# Designing a minibinder against a bacterial HutD family protein

The target was a bacterial HutD family protein, possibly a single domain of it. The site lay along an exposed strand edge, the loop leading into it and the preceding strand.

Target sequence: MWSGGRGGITGPHDSPRSPPAEAPLITLIKESDQLKMPWKNKQGTTAQILISPAGTSLDRLDFAYRLSSAPIKGAGPFSKFPGYQRILLPISGAGFVLNGHPYATFEAAHFSGDDDTHCELLKKEVTDLGLIYDPARLSANIRVLNLPFPLTLTLEADKTYLCYLLSGQLTAAGHPMAVNETLLISGEQSIHFDCQKKSAIAFFTLQPK

Starting minibinder, 67 residues: MKERLIFELKEGSKFEINIYEDGSVEYDAKFNKVSKEFIEELLDSLAAFGIDYEDLEEIYKKIEKKK

Modelled complex:
């Protein structure tokens, strides 16, 4: 193991030799890579897809952003995440109602983690996809993209993108994706989607502040 | 420029579009023997990129004249 200075022990953040050039990062997160977080009542499990930076946690509220998927099985209040903003969409089922406003499948809600949020189901159990993020560190938006044909899309290298496959069959940036998998993308100026059949993705854009 | 989209289409068809920060668009389109379903799928895909209804309608009219 090497260290700066040779005479001491330093952490990776204490004395970098030179900053590395930023490199593109494309990471496929398979369903088997997700952290399964059973609920205390054992009636469901949240799949944590990604939390960033590494080593941060939901319990400490020290993360910049966290992507997860979970069932909503009945009406009730959401947990609060003080100081965070949220994007949430139903990805299966008939949709949900948040504080009286209905959201259909693939329609995203934007709300504060400080809100008293009450959820009702329109018809049956819903699986959600949700991003919780620190608005002091980044801004975020989502688009649900329908991809009937192969597409090349320009990106901004200083942004981070999360691409979640909602339906269909595609290869993104050379990574074959299964439904419910996520591609983490940073440092890229474009992405190519090769659709083996008509596909839909949840495409999150994260812009650092 | 905010975004550029390049669709890979078949049988001599082409669609490329630049979307600018002010909401304006520039596109380069050629369509050869396309179906109504093809047009509807393309427009549905474009709608997610914040293109004004008027610009989508103009694109549709140009496709219709080429059918």
């Amino acid at each position: 193991m090497w260290s700066g200075g040779r005479g001491g022990i330093t952490g990776p953040h204490d004395s970098p030799r030179s900053p590395p050039a930023e490199a593109p990062l494309i990471t496929l997160i398979k369903e088997s890579d997700q952290l399964k977080m059973p609920w205390k009542n054992k009636q469901g499990t949240t799949a944590q897809i990604l939390i960033s930076p590494a080593g941060t946690s939901l319990d400490r509220l020290d993360f910049a952003y966290r992507l997860s998927s979970a069932p909503i099985k009945g009406a009730g209040p959401f947990s609060k995440f003080p100081g965070y903003q949220r994007i949430l969409l139903p990805i299966s089922g008939a949709g949900f109602v948040l504080n009286g406003h209905p959201y259909a499948t693939f329609e995203a809600a934007h709300f504060s983690g400080d809100d008293d949020t009450h959820c009702e189901l329109l018809k049956k159990e819903v699986t959600d996809l949700g991003l919780i993020y620190d608005p002091a560190r980044l801004s975020a938006n989502i688009r649900v993209l329908n991809l009937p044909f192969p597409l090349t899309l320009t990106l901004e290298a200083d942004k981070t993108y999360l691409c979640y496959l909602l339906s269909g069959q595609l290869t993104a940036a050379g990574h074959p994706m299964a439904v419910n998998e996520t591609l983490l993308i940073s440092g890229e100026q474009s992405i190519h989607f090769d659709c083996q059949k008509k596909s839909a993705i949840a495409f999150f854009t994260l812009q650092p502040k | 420029m905010k975004e550029r989209l390049i669709f890979e289409l078949k049988e001599g068809s082409k669609f490329e579009i630049n979307i600018y920060e002010d909401g304006s668009v520039e596109y380069d389109a050629k369509f050869n023997k396309v179906s109504k379903e093809f047009i509807e799928e393309l427009l549905d895909s474009l709608a997610a990129f914040g293109i004004d209804y008027e610009d989508l309608e103009e694109i549709y009219k140009k496709i219709e004249k080429k059918k």

All structures and binding outcomes here were computed predictions, not experimental measurements.

Residues numbered up to 67 belong to the binder, and those above 140 to the target. At the start, the binder's first strand paired with the target's strand edge, the backbones of R4, I6 and E8 hydrogen-bonding to those of T154, T152 and P150. Its first helix lay alongside, with F38 and L42 against target F149 and F49 against R143, L145 and L153. Each trial was built on and compared with the best design so far, called the working design.

## Trial 1: E3W/F7V/F38M

With E3W/F7V/F38M, computed binding went down, and the starting design stayed. W3 gave up the salt bridge to target R143 to lie against R143, L153, Y161 and F203. V7 and M38 still met F149, but V7 no longer reached L151, and binder E8 lost its backbone bond to P150. The new packing may not have repaid these losses, though no single replacement could be blamed.

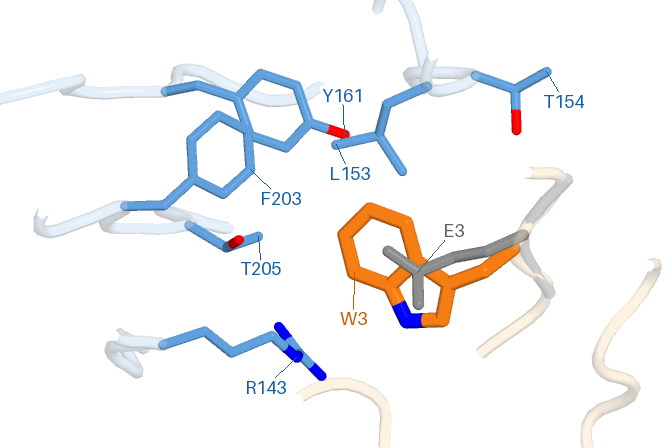
E3W near target R143, L153, Y161 and F203, with the old side chain gray, the new one orange and target residues blue. Dashes in these pictures mark polar contacts in a single prediction; some don't hold up in repeat predictions, and the text doesn't count them.

## Trial 2: F7Y

F7Y improved predicted binding and entered the working design. Tyrosine rested against target F149 and L151 as phenylalanine had, while binder E8 lost contact with H192 and D44 its hydrogen bond to N146. A hydroxyl might suit a partly exposed ring, but the contacts did not explain the gain.

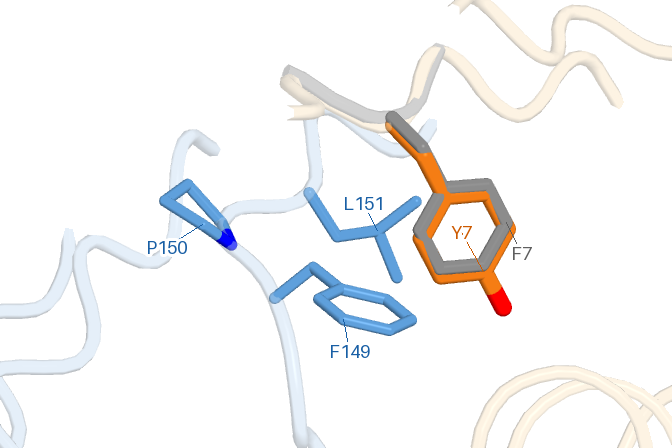
F7Y beside target F149, P150 and L151.

## Trial 3: E3D/R4W/L42F

The modelled interaction got much weaker with E3D/R4W/L42F, which was dropped. D3 kept the salt bridge to R143, and F42 the contact with F149. W4 remained backbone-paired with T154 but lost arginine's additional hydrogen bond there, and binder S45 lost its bond to the N146 backbone. Those losses may have contributed, but the replacements' effects could not be separated.

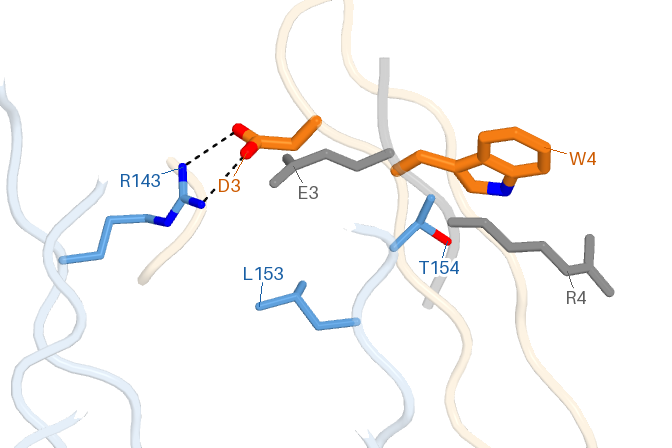
R4W and E3D with target R143, L153 and T154.

## Trial 4: E3L

E3L was expected to reduce affinity and was not kept. Leucine touched target L153 but could not replace the salt bridge to R143. Elsewhere, binder L42 left F149 and D44 regained its bond to N146. Pairing with the arginine's positive charge seemed worth more here than a hydrophobic contact.

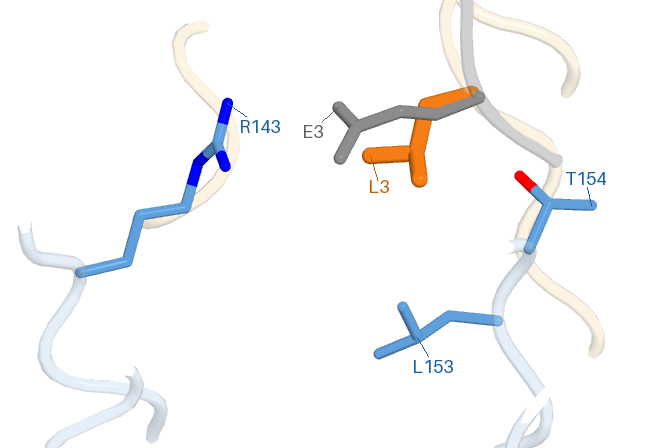
E3L among target R143, L153 and T154.

## Trial 5: R4Y

R4Y sharply reduced predicted binding, so arginine stayed. Tyrosine preserved both the hydrogen bonds and the packing with target T154. The losses came farther away, where binder E8 no longer rested on P150, nor L42 on F149. This suggested a subtle change in seating, though it hardly accounted for so large a drop.

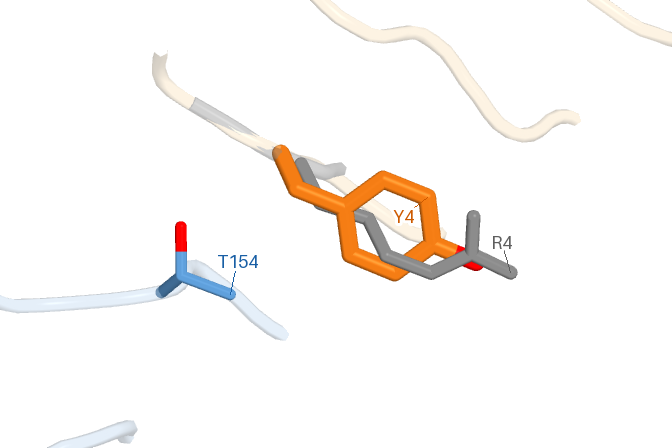
R4Y next to target T154.

## Trial 6: E8L/L9A/A48E

Computed binding fell steeply with E8L/L9A/A48E, and the set was discarded. Beforehand, E8 had paired with target P150, L9 had touched F149, and A48 had sat against L145 with a backbone hydrogen bond to R143. The variant could not be placed reliably on the target, leaving no new contacts to interpret.

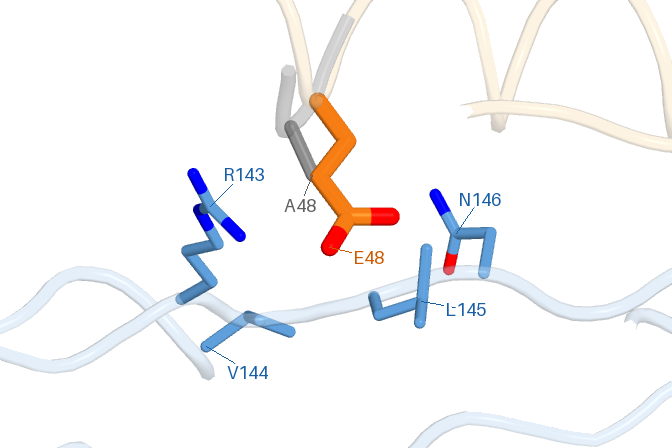
A48E laid onto the earlier design's pose, near target R143, V144, L145 and N146.

## Trial 7: E41L

E41L weakened the modelled interaction and was set aside. In the working design, E41 lay against target P148 and K198 and formed a salt bridge with the lysine. Leucine kept both neighbours and added F149, while binder F49 reached L151. As at position 3, extra nonpolar contact apparently did not make up for a lost charge pair.

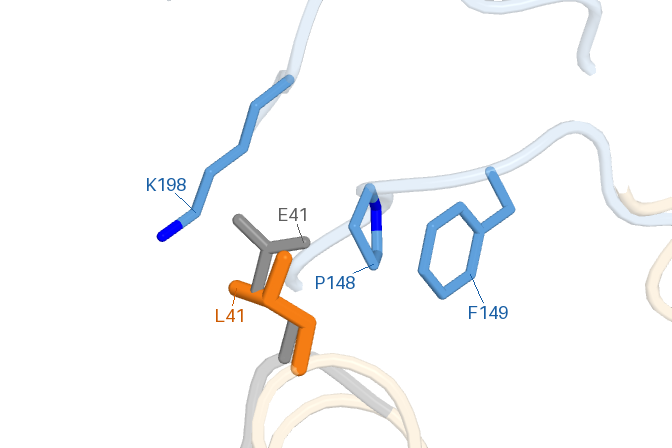
E41L with target P148, F149 and K198.

## Trial 8: E3I/L9Y/F49M

Predicted binding was greatly reduced by E3I/L9Y/F49M, and the working design stood. I3 exchanged the salt bridge for packing against R143, L145 and F203, while Y9 stayed on F149. M49 held only L145, where phenylalanine had also spanned R143 and L153. Despite gains elsewhere, including a bond from binder Y7 to the N146 backbone, losing the charge and the broad ring together was plausibly costly.

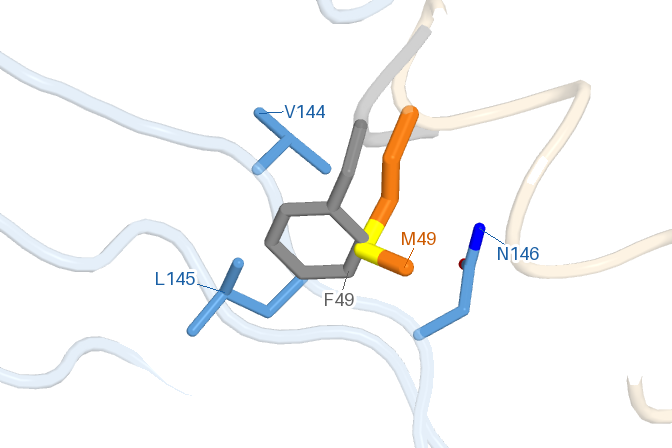
F49M near target V144, L145 and N146, with the old binder laid onto the new pose.

## Trial 9: I6V

I6V left predicted binding essentially unchanged and was not adopted. Both residues bonded to target T152 backbone to backbone. Valine, like isoleucine, is branched at the beta carbon and suits a strand, which probably explained the tolerance.

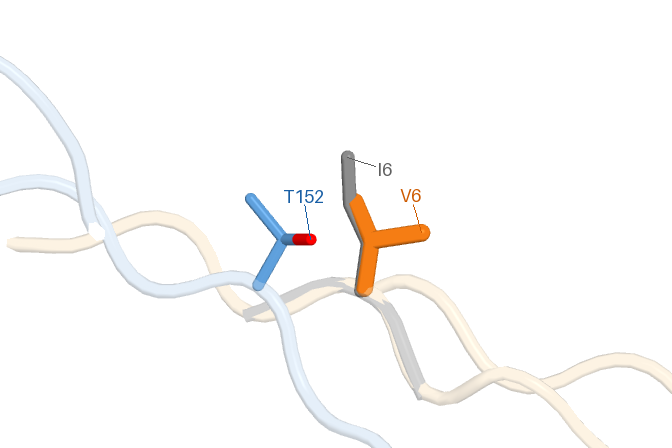
I6V beside target T152.

## Trial 10: F38L

Computed binding held about level with F38L, and F38 remained. Leucine only grazed target F149, against which the ring had packed, and binder D44 recovered its hydrogen bond to N146. Either the aromatic contact mattered little or the recovered bond offset its loss.

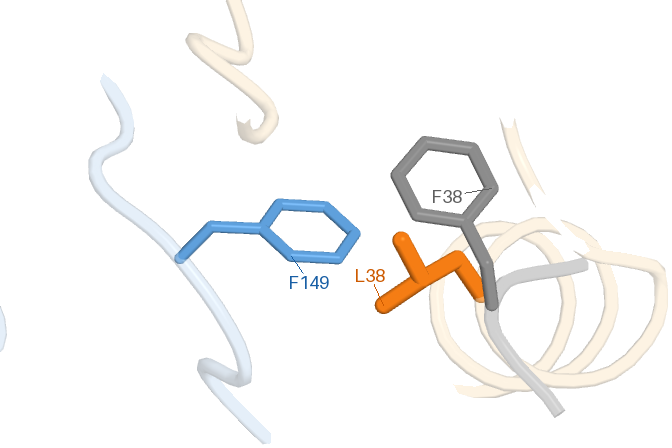
F38L beside target F149.

## Trial 11: A48W

A48W was expected to reduce affinity substantially and was rejected. Tryptophan lay against target R143 and L145, but alanine's backbone hydrogen bond to R143 was gone. Binder Y7 and L42 also came off F149, and S45 lost its bond to N146. The bulky indole probably disturbed the close approach of the helix.

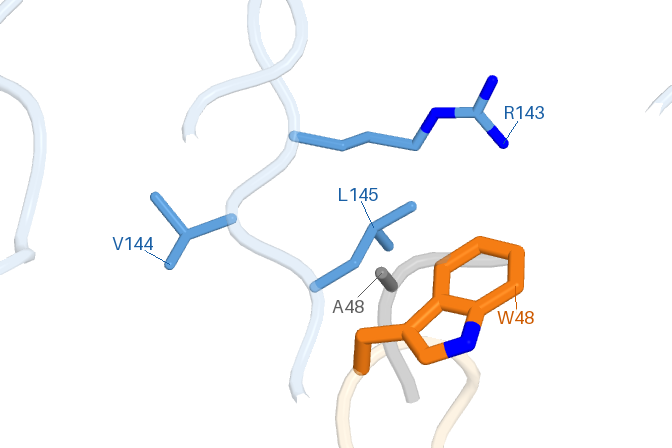
A48W with target R143, V144 and L145.

## Trial 12: L42M/S45L/F49V

L42M/S45L/F49V made the modelled interaction far weaker and went no further. The binder shifted, and neither M42 nor V49 kept a consistent hold on the target. L45 touched P148 and F149 but lacked serine's hydroxyl for bonding to the N146 backbone, while binder Y7 and F38 left F149. The combined changes seemed to unseat the helix, despite a new salt bridge from D44 to K198.

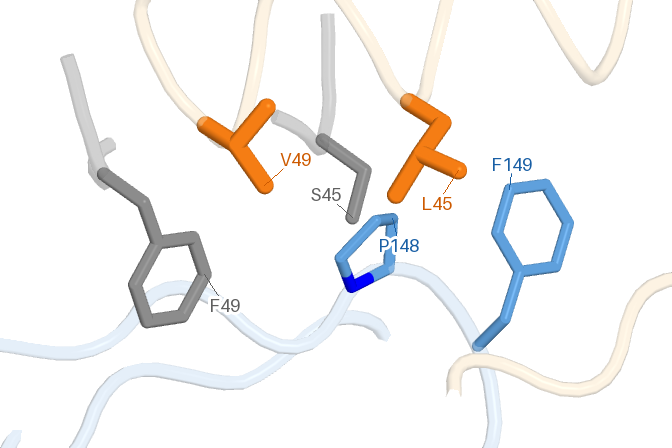
S45L and F49V with target P148 and F149, the old binder laid onto the new pose.

## Trial 13: E8F

With E8F, computed binding went down markedly, so glutamate stayed. E8 had packed against target P150 and bonded to its backbone, whereas the variant had no dependable placement. Together with trial 6, this suggested that hydrophobic side chains suited position 8 poorly, although no contacts could show why.

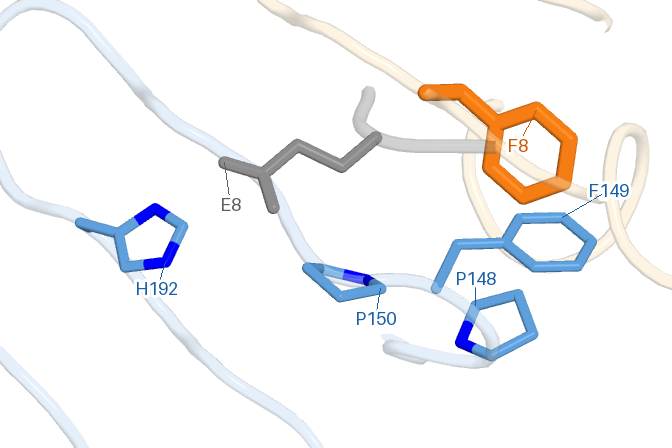
E8F laid onto the earlier design's pose, near target P148, F149, P150 and H192.

## Trial 14: M1S/F38E/A48S

The modelled interaction got stronger with M1S/F38E/A48S, and all three joined F7Y in the working design. S1 brushed target E156, where methionine had made no lasting contact, and E38 still lay against F149. S48 kept alanine's contact with L145 and hydrogen-bonded to the N146 backbone in place of R143. Binder D44 also bonded to N146, E3 reached L153 and F49 reached L147, while packing of L42 against F149 and F49 against R143 was lost. A small hydrogen-bonding residue at 48 was an attractive explanation, but no trial isolated it.

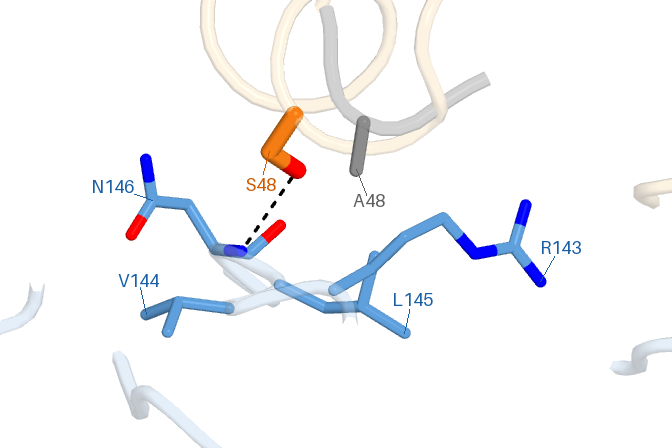
A48S alongside target R143, V144, L145 and N146.

## Trial 15: R4Y

On the new working design, R4Y left computed binding about the same and was not retained. Tyrosine again reproduced arginine's contacts with target T154, but this time nothing was lost elsewhere. The heavy penalty in trial 5 therefore seemed to depend on the surrounding design.

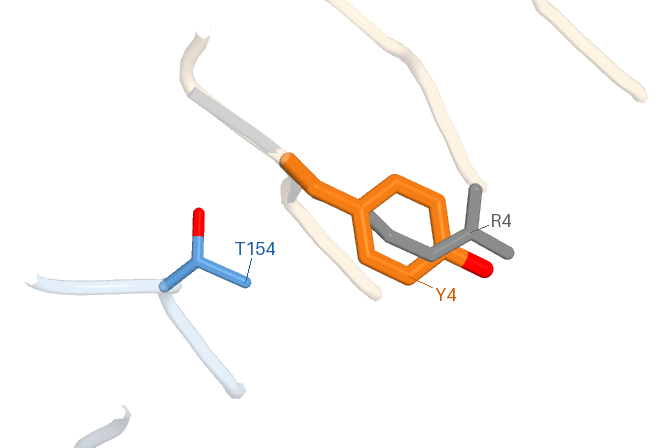
R4Y with target T154.

## Trial 16: E8K/E38V/E41D

Predicted binding was about unchanged after E8K/E38V/E41D, and the working design stayed. K8 stopped packing against target P150 but kept the backbone bond, and V38 still met F149. D41 preserved the salt bridge to K198 and the contacts with P148 and F149. In this combination, a shorter acid at 41 and the opposite charge at 8 both appeared acceptable.

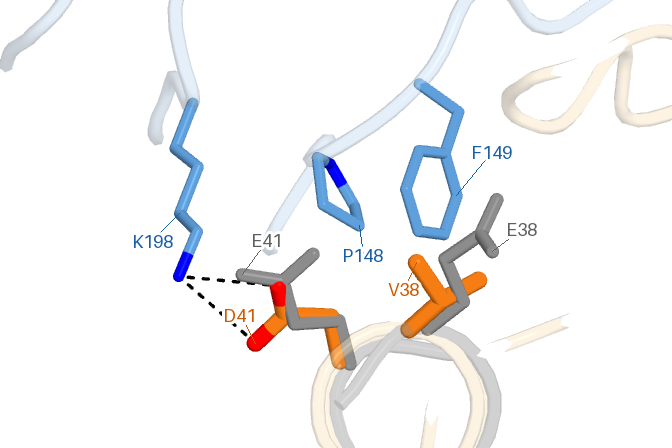
E41D and E38V near target P148, F149 and K198.

## Trial 17: I6T

I6T made no appreciable difference to the modelled interaction, so isoleucine remained. Threonine, polar but also beta-branched, maintained the backbone bond to target T152. As in trial 9, the position seemed to contribute mainly through its main chain.

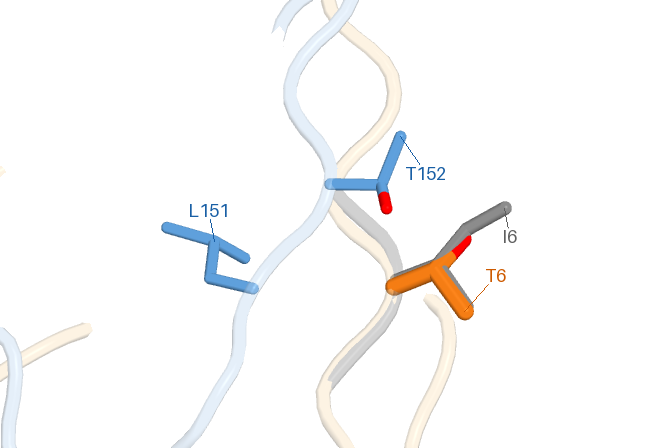
I6T beside target L151 and T152.

## The final design and what the target wants

The best design came from trial 14 and carried M1S/F7Y/F38E/A48S. These replacements were expected to enhance affinity over the start, and the interface was predicted with confidence.

Final sequence: SKERLIYELKEGSKFEINIYEDGSVEYDAKFNKVSKEEIEELLDSLASFGIDYEDLEEIYKKIEKKK

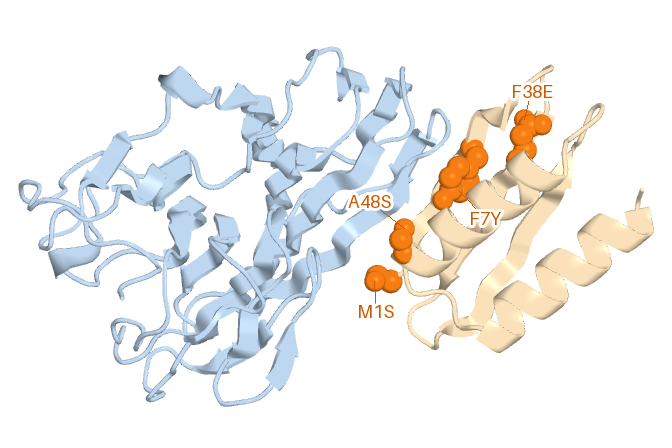
The whole final complex, with the target pale blue, the binder pale orange and side chains that differ from the start as orange spheres.

The predictions favored a binder strand paired through positions 4, 6 and 8 with target T154, T152 and P150, while L5, Y7 and L9 covered the hydrophobic surface of F149, L151 and L153. Tyrosine was preferred to phenylalanine at 7. Acids at 3 and 41 complemented target R143 and K198. On the helix, the favored pattern was small hydrogen-bonding residues at 45 and 48 facing the N146 backbone, with phenylalanine at 49 spread across L145, L147, L151 and L153, although 45 and 49 were only changed alongside other positions. Positions 6 and 38 were tolerant, and the response at 4 depended on context.

The predictions argued against trading either salt bridge for hydrophobic packing, putting a hydrophobic residue at 8 or adding bulk at 48 and, less certainly, against removing the ring at 49.